Designing a nanobody against a WXG100 family protein

The starting design is a 116-residue nanobody that lies across a largely helical surface of its target, a WXG100 family type VII secretion protein from Lachnospiraceae. All structures and outcomes here reflect how a model predicts the interface, and none comes from an experiment.

Target sequence: MAKKITVTTQSLRSKKSNLENKNQQLSNKISKLVEAEAKLNQQWDGEANDKFHAAFNADKAKMDKFHAAIQKYCTSLENIIKQYEKTEQANAQIASKRTYH

Starting nanobody: QVQLQESGGGLVQAGGSLRLSCVASGRTDDLLAMVWFRQAPGKERKFVAAIMGDRTAYAESVKGRFTISRDNAKNTVHLQMNSLKPEDTAVYYCHSIDWETQEDYWGKGTQVTVSS

Predicted structure:
Amino acid sequence: MAKKITVTTQSLRSKKSNLENKNQQLSNKISKLVEAEAKLNQQWDGEANDKFHAAFNADKAKMDKFHAAIQKYCTSLENIIKQYEKTEQANAQIASKRTYH
Amino acid sequence: QVQLQESGGGLVQAGGSLRLSCVASGRTDDLLAMVWFRQAPGKERKFVAAIMGDRTAYAESVKGRFTISRDNAKNTVHLQMNSLKPEDTAVYYCHSIDWETQEDYWGKGTQVTVSS
């Protein structure tokens, strides 16, 4: 019982860590896209620059919102994991304090 | 490596039309945008049109006359040039950037000549 619950918590922490890593990769890719778009804009007319840049910024805003949503999800998942670990730790302390009679 | 190759240039009378193509080959998965530039002899390269995803942008001098589009294969971009003027005479270059590596790629260009 306690060992099985602990393994489940470890699995959740692994999935959370993987999601955090993927979200960091997303943040890095957003930064690279911004840099590439800036390089393109350096070569364009001011008028074309404004229109294309505005469209790109709308897409970037959507990616930023998705990144932020994943961050919030990971924070919520961490809180849930901590609640499970706290409960399992308390159950283990109760079990270890039992005496035979 | 990415290679860009333009085609479709030629000699046309003012008021006429041409359709340019740019074919990208190699590792094309990370190309951010496809951009047309043009350069008259002794002048700097000037932006003409760009396509990124389903979005397009045009230089003011070509709006309403030129249309950039992407083919089904996504490795070919076209520039439909209508109502051509002598001032459109230039070598037209296709350009892209790999957003992952930040490397620029340029085609060798295709000559467009618009006669009066």

Numbering is sequential along each chain, with no antibody scheme applied. The binder's CDR3 covers the target from Lys29 to Leu40, with Leu32 of CDR1 alongside. Binder framework residues Phe37 and Phe47 meet the region around the target's loop residue Trp44, while CDR2 lies against the target helix carrying Phe52, Phe56 and Asp59. Each variant is built on the baseline, meaning the best design so far, and compared with it.

1. L32R/R55P is predicted to destabilize the complex. In the baseline, binder Leu32 rests against the target's Ala36, Glu37 and Leu40, and Arg55 in CDR2 forms a salt bridge with target Asp59. The variant has no reliable placement. It puts a charge into a largely nonpolar contact and removes the salt bridge, and either could be responsible.

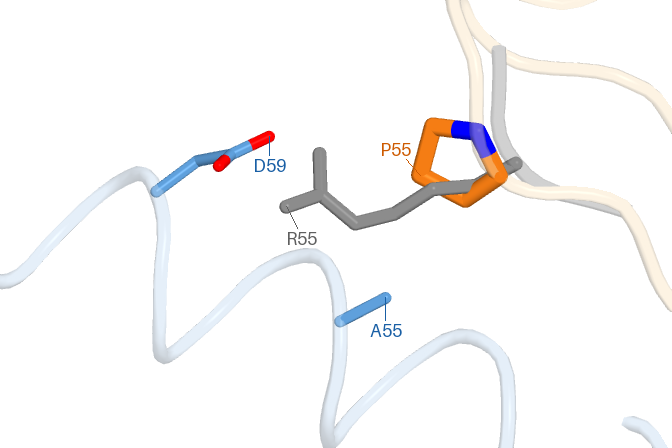
R55P near target Ala55 and Asp59, with the old side chain in gray, the new one in orange and target residues in blue. These views use one predicted model apiece and draw its polar contacts as dashes; the discussion ignores those that don't recur across predictions.

2. L32K alone is expected to hurt, and again the model cannot settle on a docking. Lysine might seem a good partner for the target's Glu37, but the leucine it replaces also touches target Ala36 and Leu40. This spot probably suits a hydrophobic side chain better than a charged one.

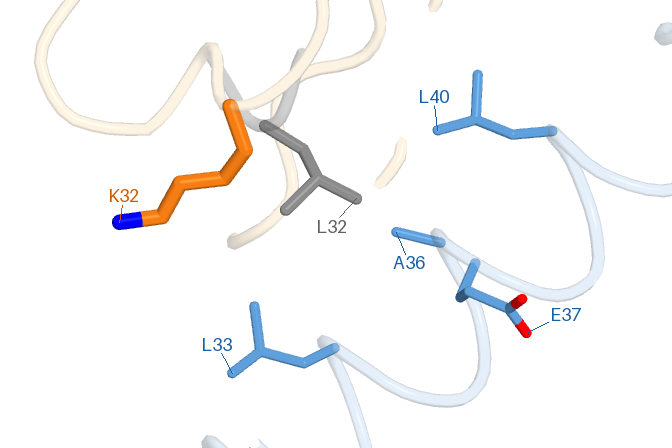
L32K with target Leu33, Ala36, Glu37 and Leu40.

3. R55F/I97Y comes out behind in the prediction. Phenylalanine cannot reproduce the salt bridge to target Asp59, and tyrosine is much bulkier than CDR3's Ile97, which nestles among target Ala36, Lys39 and Leu40. The modelled arrangement is too uncertain to show which change matters.

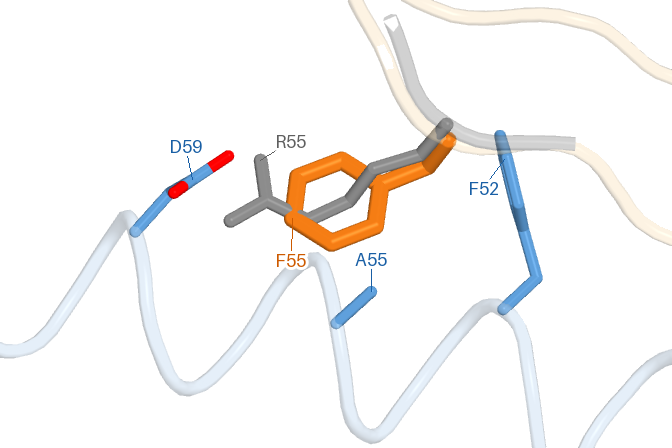
R55F laid onto the earlier design's pose, beside target Phe52, Ala55 and Asp59.

4. A57V/W99Y is predicted to stabilize the complex substantially and becomes the baseline. In CDR2, Ala57 reaches only the target's Phe52, whereas valine also meets Ala48 and Lys51. In CDR3, tyrosine keeps tryptophan's contacts with target Lys29, Lys32 and Leu33. Binder Ala33 now touches target Phe52, Ala50 trades target Trp44 for Phe52, and Met52 reaches target Ala55. A snugger fit along this helix is a plausible explanation, though the credit belongs to the pair.

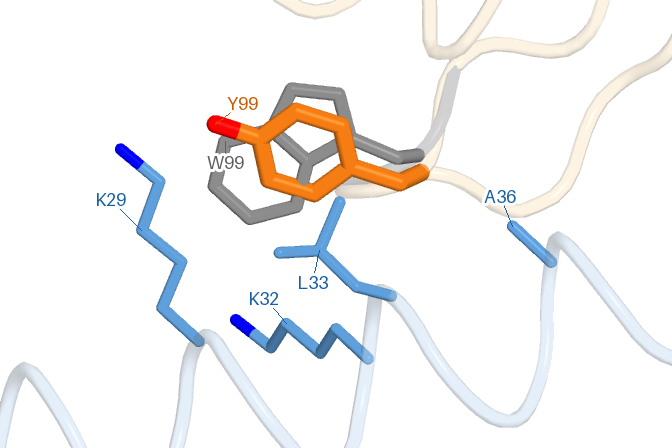
W99Y with target Lys29, Lys32, Leu33 and Ala36.

5. With A50K, the design falls behind in the prediction. The new CDR2 lysine keeps alanine's contact with target Phe52 and adds hydrogen bonds to target Asn41 and Asn49. However, binder Ala33, Phe37 and Phe47 lose touch with target Phe52, Trp44 and Ala48, respectively. The long, charged side chain seems to disturb more nonpolar packing than its hydrogen bonds repay.

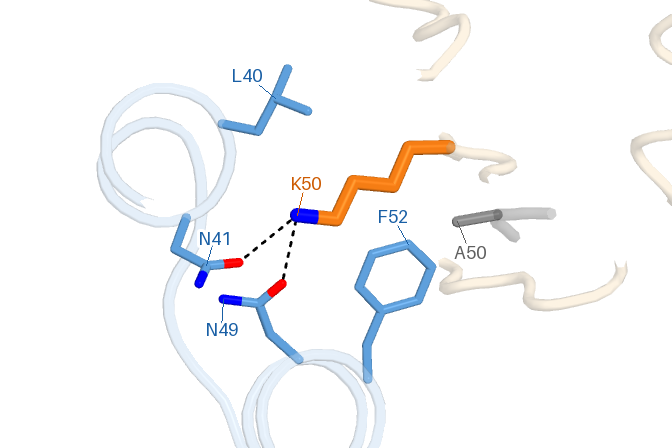
A50K among target Leu40, Asn41, Asn49 and Phe52.

6. A33S is expected to hurt. This CDR1 position touches target Phe52 as either alanine or serine, and binder Glu100 even gains a salt bridge to target Lys29, so the contacts don't explain the result. A hydroxyl may simply be costly to bury beside the aromatic ring.

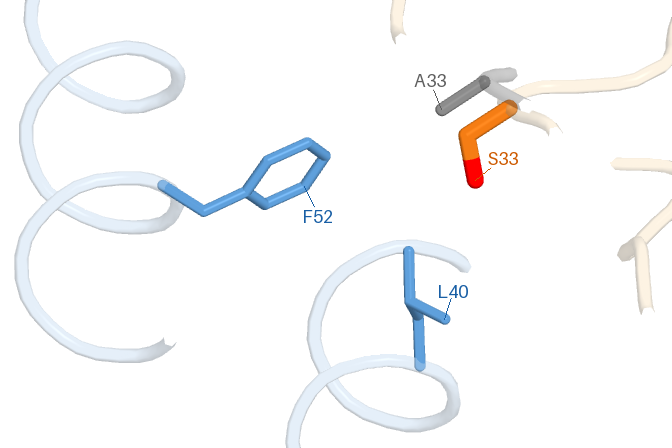
A33S next to target Leu40 and Phe52.

7. The prediction puts V57T/Q102G behind the baseline. Threonine is shaped like valine but more polar, and it only grazes target Ala48 and Phe52. In CDR3, Gln102 lies against target Glu35 and Ala36 and hydrogen bonds to the backbone of Lys32 and Ala36. Glycine offers just a backbone hydrogen bond to target Lys39. Binder Asp104 picks up a salt bridge to that lysine, apparently too little to offset the combined losses.

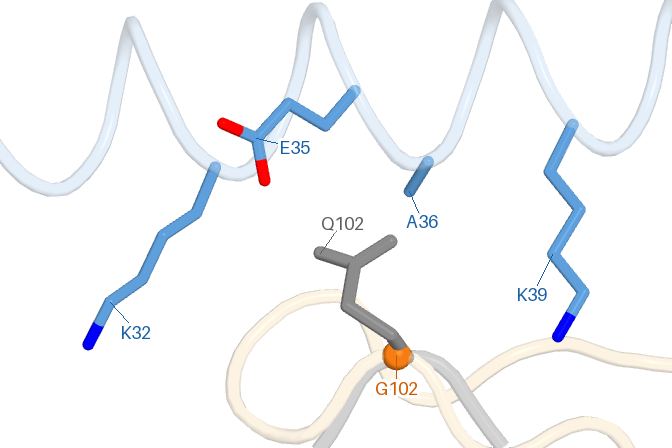
Q102G with target Lys32, Glu35, Ala36 and Lys39.

8. Y99E is predicted to destabilize the complex severely. Glutamate forms a salt bridge with target Lys29 and still touches Leu33, but it gives up the ring's contact with Lys32. Binder Ala50 also leaves target Phe52, and Gln102 loses its hydrogen bond to target Ala36. An exposed charge pair is probably a poor substitute for nonpolar contact here.

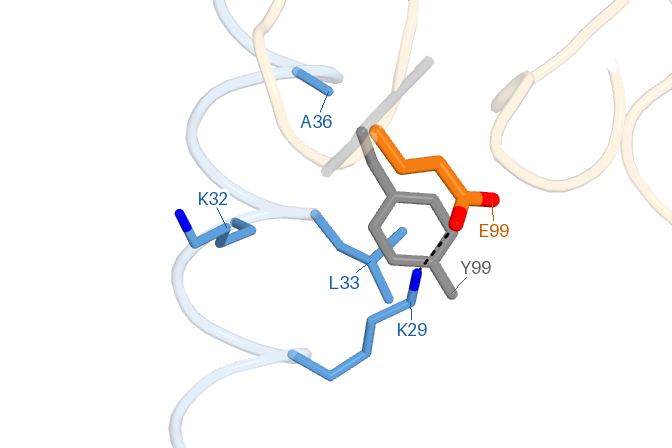
Y99E facing target Lys29, Lys32, Leu33 and Ala36.

9. M52K/Y99I comes out behind in the prediction. Met52 in CDR2 spans the target's Phe52, Ala55 and Phe56, while lysine retains only Phe52. Ile99 keeps target Lys32 and Leu33 but no longer reaches Lys29. Both changes shrink the contact surface, so neither can be blamed separately.

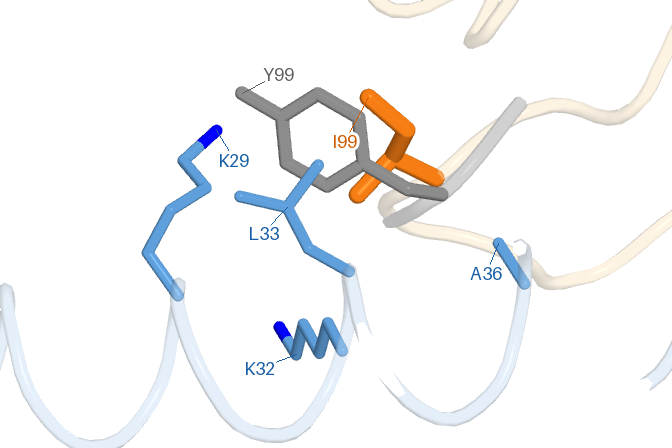
Y99I with target Lys29, Lys32, Leu33 and Ala36.

10. R55P/Y99N is expected to hurt badly, and no trustworthy docking emerges. Proline removes the salt bridge to target Asp59 and constrains the CDR2 backbone. Asparagine puts a short polar group where tyrosine covers target Lys29, Lys32 and Leu33. Weakening both ends of the interface at once may be the trouble.

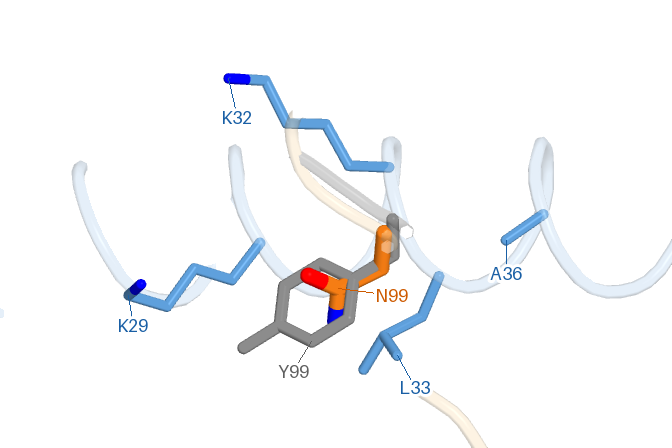
Y99N near target Lys29, Lys32, Leu33 and Ala36.

11. Q102N is predicted to destabilize the complex. Asparagine has the same amide as glutamine on a shorter arm, and the hydrogen bonds to the backbone of target Lys32 and Ala36 disappear, along with the packing against Glu35 and Ala36. As with glycine, the binder's backbone bonds to target Lys39, and Asp104 pairs with that lysine. Glutamine's reach appears to matter.

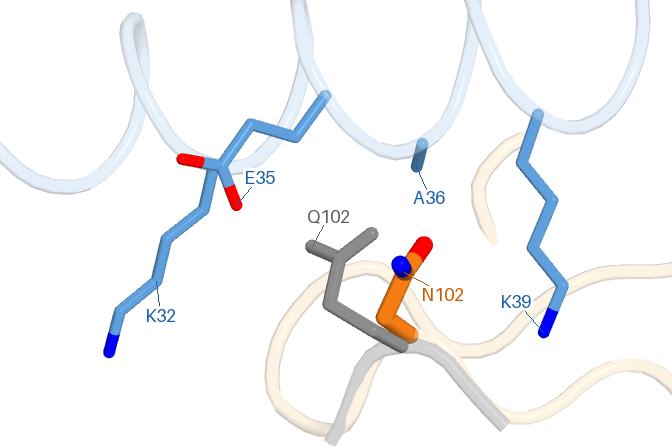
Q102N beside target Lys32, Glu35, Ala36 and Lys39.

12. I97F comes out far behind in the prediction. The ring touches the same target residues as isoleucine, namely Ala36, Lys39 and Leu40, but its surroundings shift. Binder Leu32 loses target Ala36 and Glu37, and Phe47 loses target Trp44, although new backbone hydrogen bonds form to target Asp45 and Glu47. This suggests that an aromatic is too bulky here, which would also fit the earlier tyrosine variant.

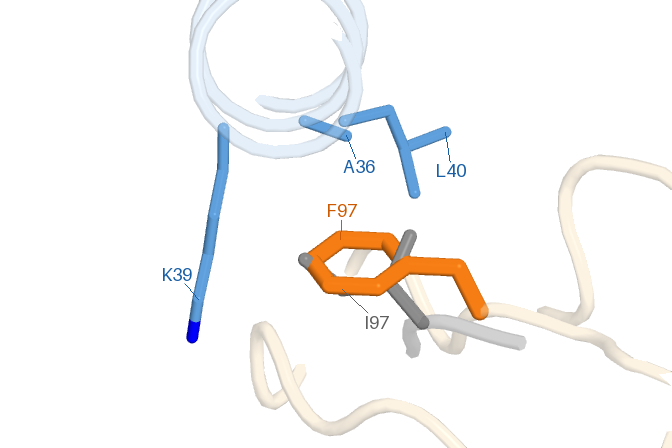
I97F against target Ala36, Lys39 and Leu40.

13. A33L/R55P is predicted to be strongly destabilizing, and the nanobody's position becomes uncertain. Leucine may crowd the space where binder Ala33 meets target Phe52, while proline again removes the link to target Asp59. Every variant with Pro55 has lacked a reliable placement, but each also carries another change.

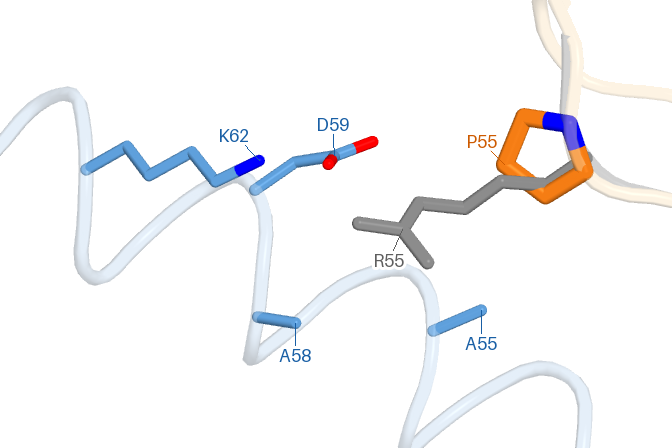
R55P laid onto the earlier design's pose, near target Ala55, Ala58, Asp59 and Lys62.

14. R55H is expected to help and is carried forward as the baseline. Arginine pairs with target Asp59, but it also brings its positive charge close to target Lys62. Histidine stays against target Ala55 and Asp59 and replaces the salt bridge with a hydrogen bond. Being mostly neutral, it likely wins by keeping the polar link without the repulsion.

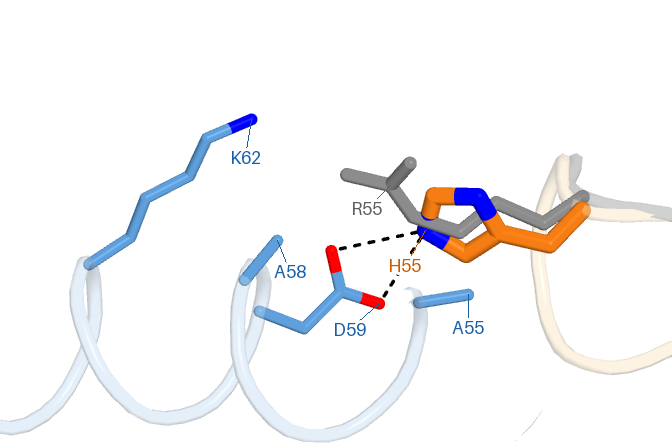
R55H with target Ala55, Ala58, Asp59 and Lys62.

15. For Y99L, the prediction is a large destabilization. Leucine touches only target Leu33, giving up tyrosine's contacts with Lys29 and Lys32. Farther away, binder Leu32 loses target Phe56 and Met52 loses target Ala55. Being hydrophobic is evidently not enough at this position.

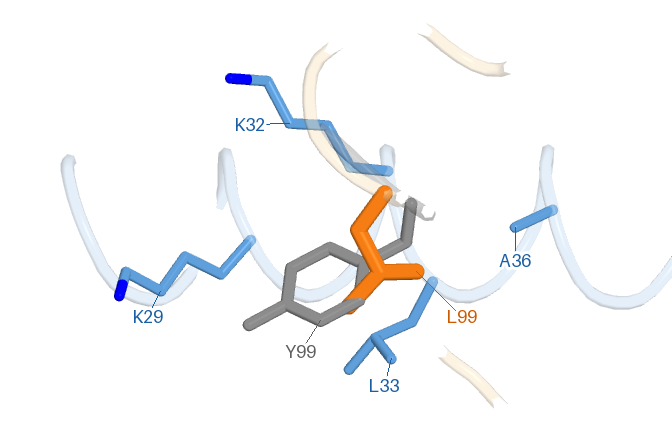
Y99L beside target Lys29, Lys32, Leu33 and Ala36.

16. D104F comes out ahead in the prediction and becomes the baseline. Asp104 in CDR3 has no consistent contact with the target, whereas phenylalanine lies against target Lys39, Leu40 and Gln43. Binder Val35 also gains contact with target Trp44. The ring probably helps by extending the nonpolar patch beside binder Ile97, using the hydrocarbon parts of the lysine and glutamine as well as the leucine.

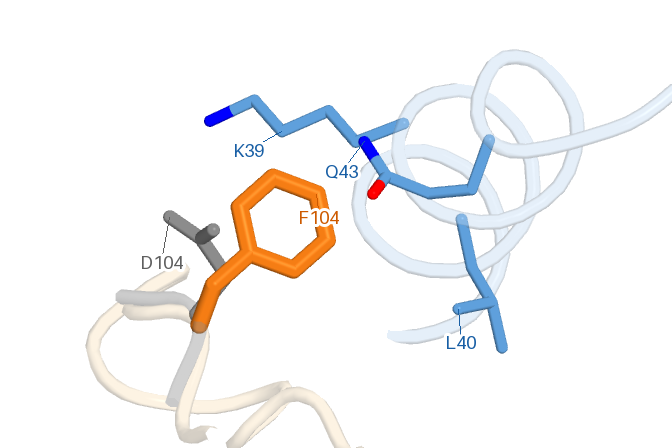
D104F against target Lys39, Leu40 and Gln43.

17. V57I makes essentially no predicted difference, so valine stays. Isoleucine meets the same target residues, Ala48, Lys51 and Phe52, while binder Val35 loses touch with target Trp44. There seems to be room for the extra carbon but little to gain from it.

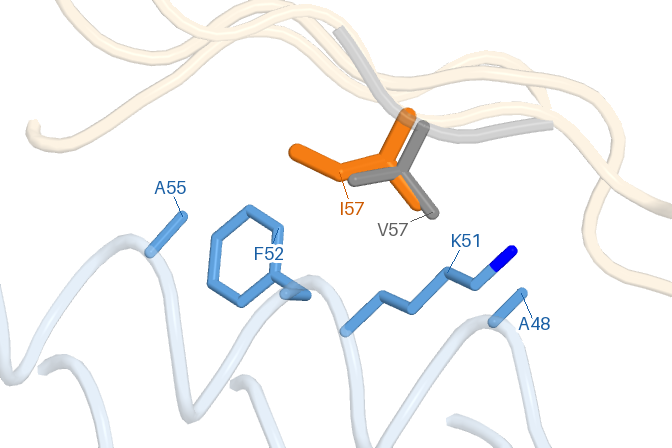
V57I with target Ala48, Lys51, Phe52 and Ala55.

18. Y99L, now on the baseline containing Phe104, is again expected to hurt badly. Here tyrosine touches target Lys32 and Leu33, and leucine keeps only Leu33. Binder Leu32 gains contact with target Leu40 without rescuing the variant. The repeat suggests that leucine fits this position poorly in either background.

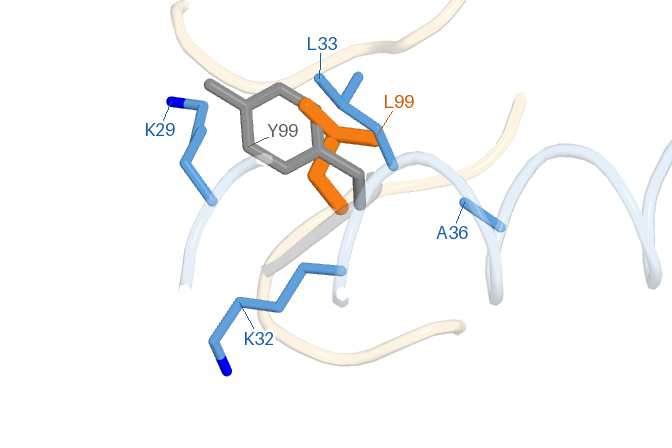
Y99L in the Phe104 background, with target Lys29, Lys32, Leu33 and Ala36.

19. Y99T comes out about level in the prediction, and tyrosine is kept. Threonine also lets go of target Lys32, but it keeps Leu33, adds Ala36 and hydrogen bonds to Lys29. An aromatic ring is therefore not essential. One reading is that this position needs Leu33 plus further nonpolar contact nearby, which tyrosine and threonine find in different ways and leucine and glutamate do not.

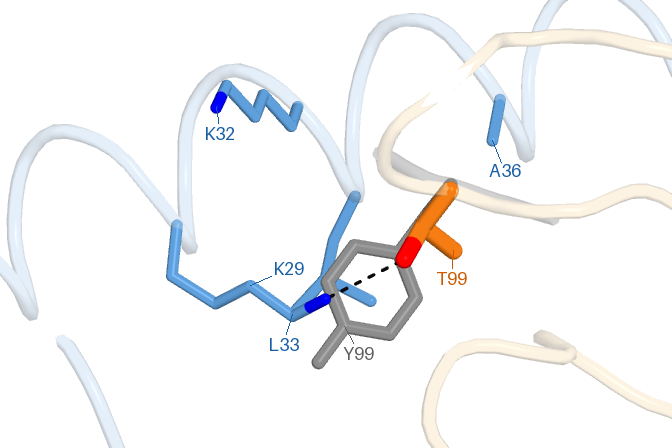
Y99T among target Lys29, Lys32, Leu33 and Ala36.

The best design overall is variant 16, carrying R55H/A57V/W99Y/D104F. It comes out far ahead of the start in the prediction, and its interface is modelled with confidence.

Final nanobody: QVQLQESGGGLVQAGGSLRLSCVASGRTDDLLAMVWFRQAPGKERKFVAAIMGDHTVYAESVKGRFTISRDNAKNTVHLQMNSLKPEDTAVYYCHSIDYETQEFYWGKGTQVTVSS

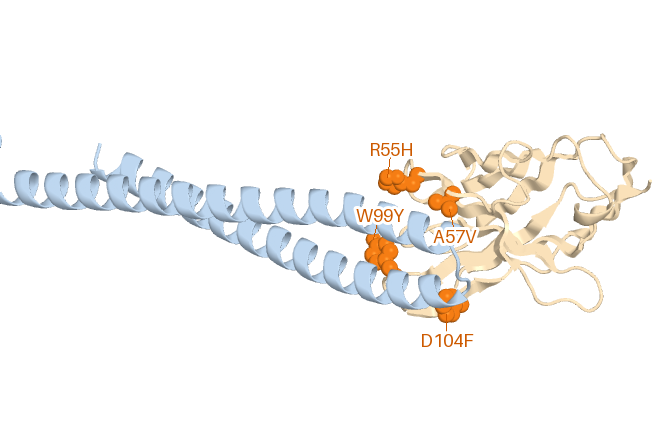
The final complex, with the target in pale blue, the binder in pale orange and the side chains that differ from the start as orange spheres.

Against this target, the predictions favor a mostly nonpolar interface with a few well-placed hydrogen bonds. Around the target's Phe52, they favor small alanines at binder positions 33 and 50, methionine at 52, and valine or isoleucine at 57. Binder Val35, Phe37 and Phe47 cover target Trp44, though none was varied. Along the target's Ala36 to Gln43, the preferred binder residues are leucine at 32, a compact isoleucine at 97 and phenylalanine at 104.

Among the polar contacts, the predictions favor histidine at binder position 55, which engages target Asp59 without placing a full charge near Lys62, and glutamine at 102, which is long enough to reach the target's backbone. Binder position 99 does well with tyrosine or threonine against target Leu33.

They disfavor lysine at binder positions 32 and 50, serine at 33, an aromatic at 97, leucine or glutamate at 99, and a shorter side chain at 102. Proline at 55 is suspect too, although it was never tried alone. Above all, the predictions argue against giving up close nonpolar packing just to add a salt bridge or hydrogen bond.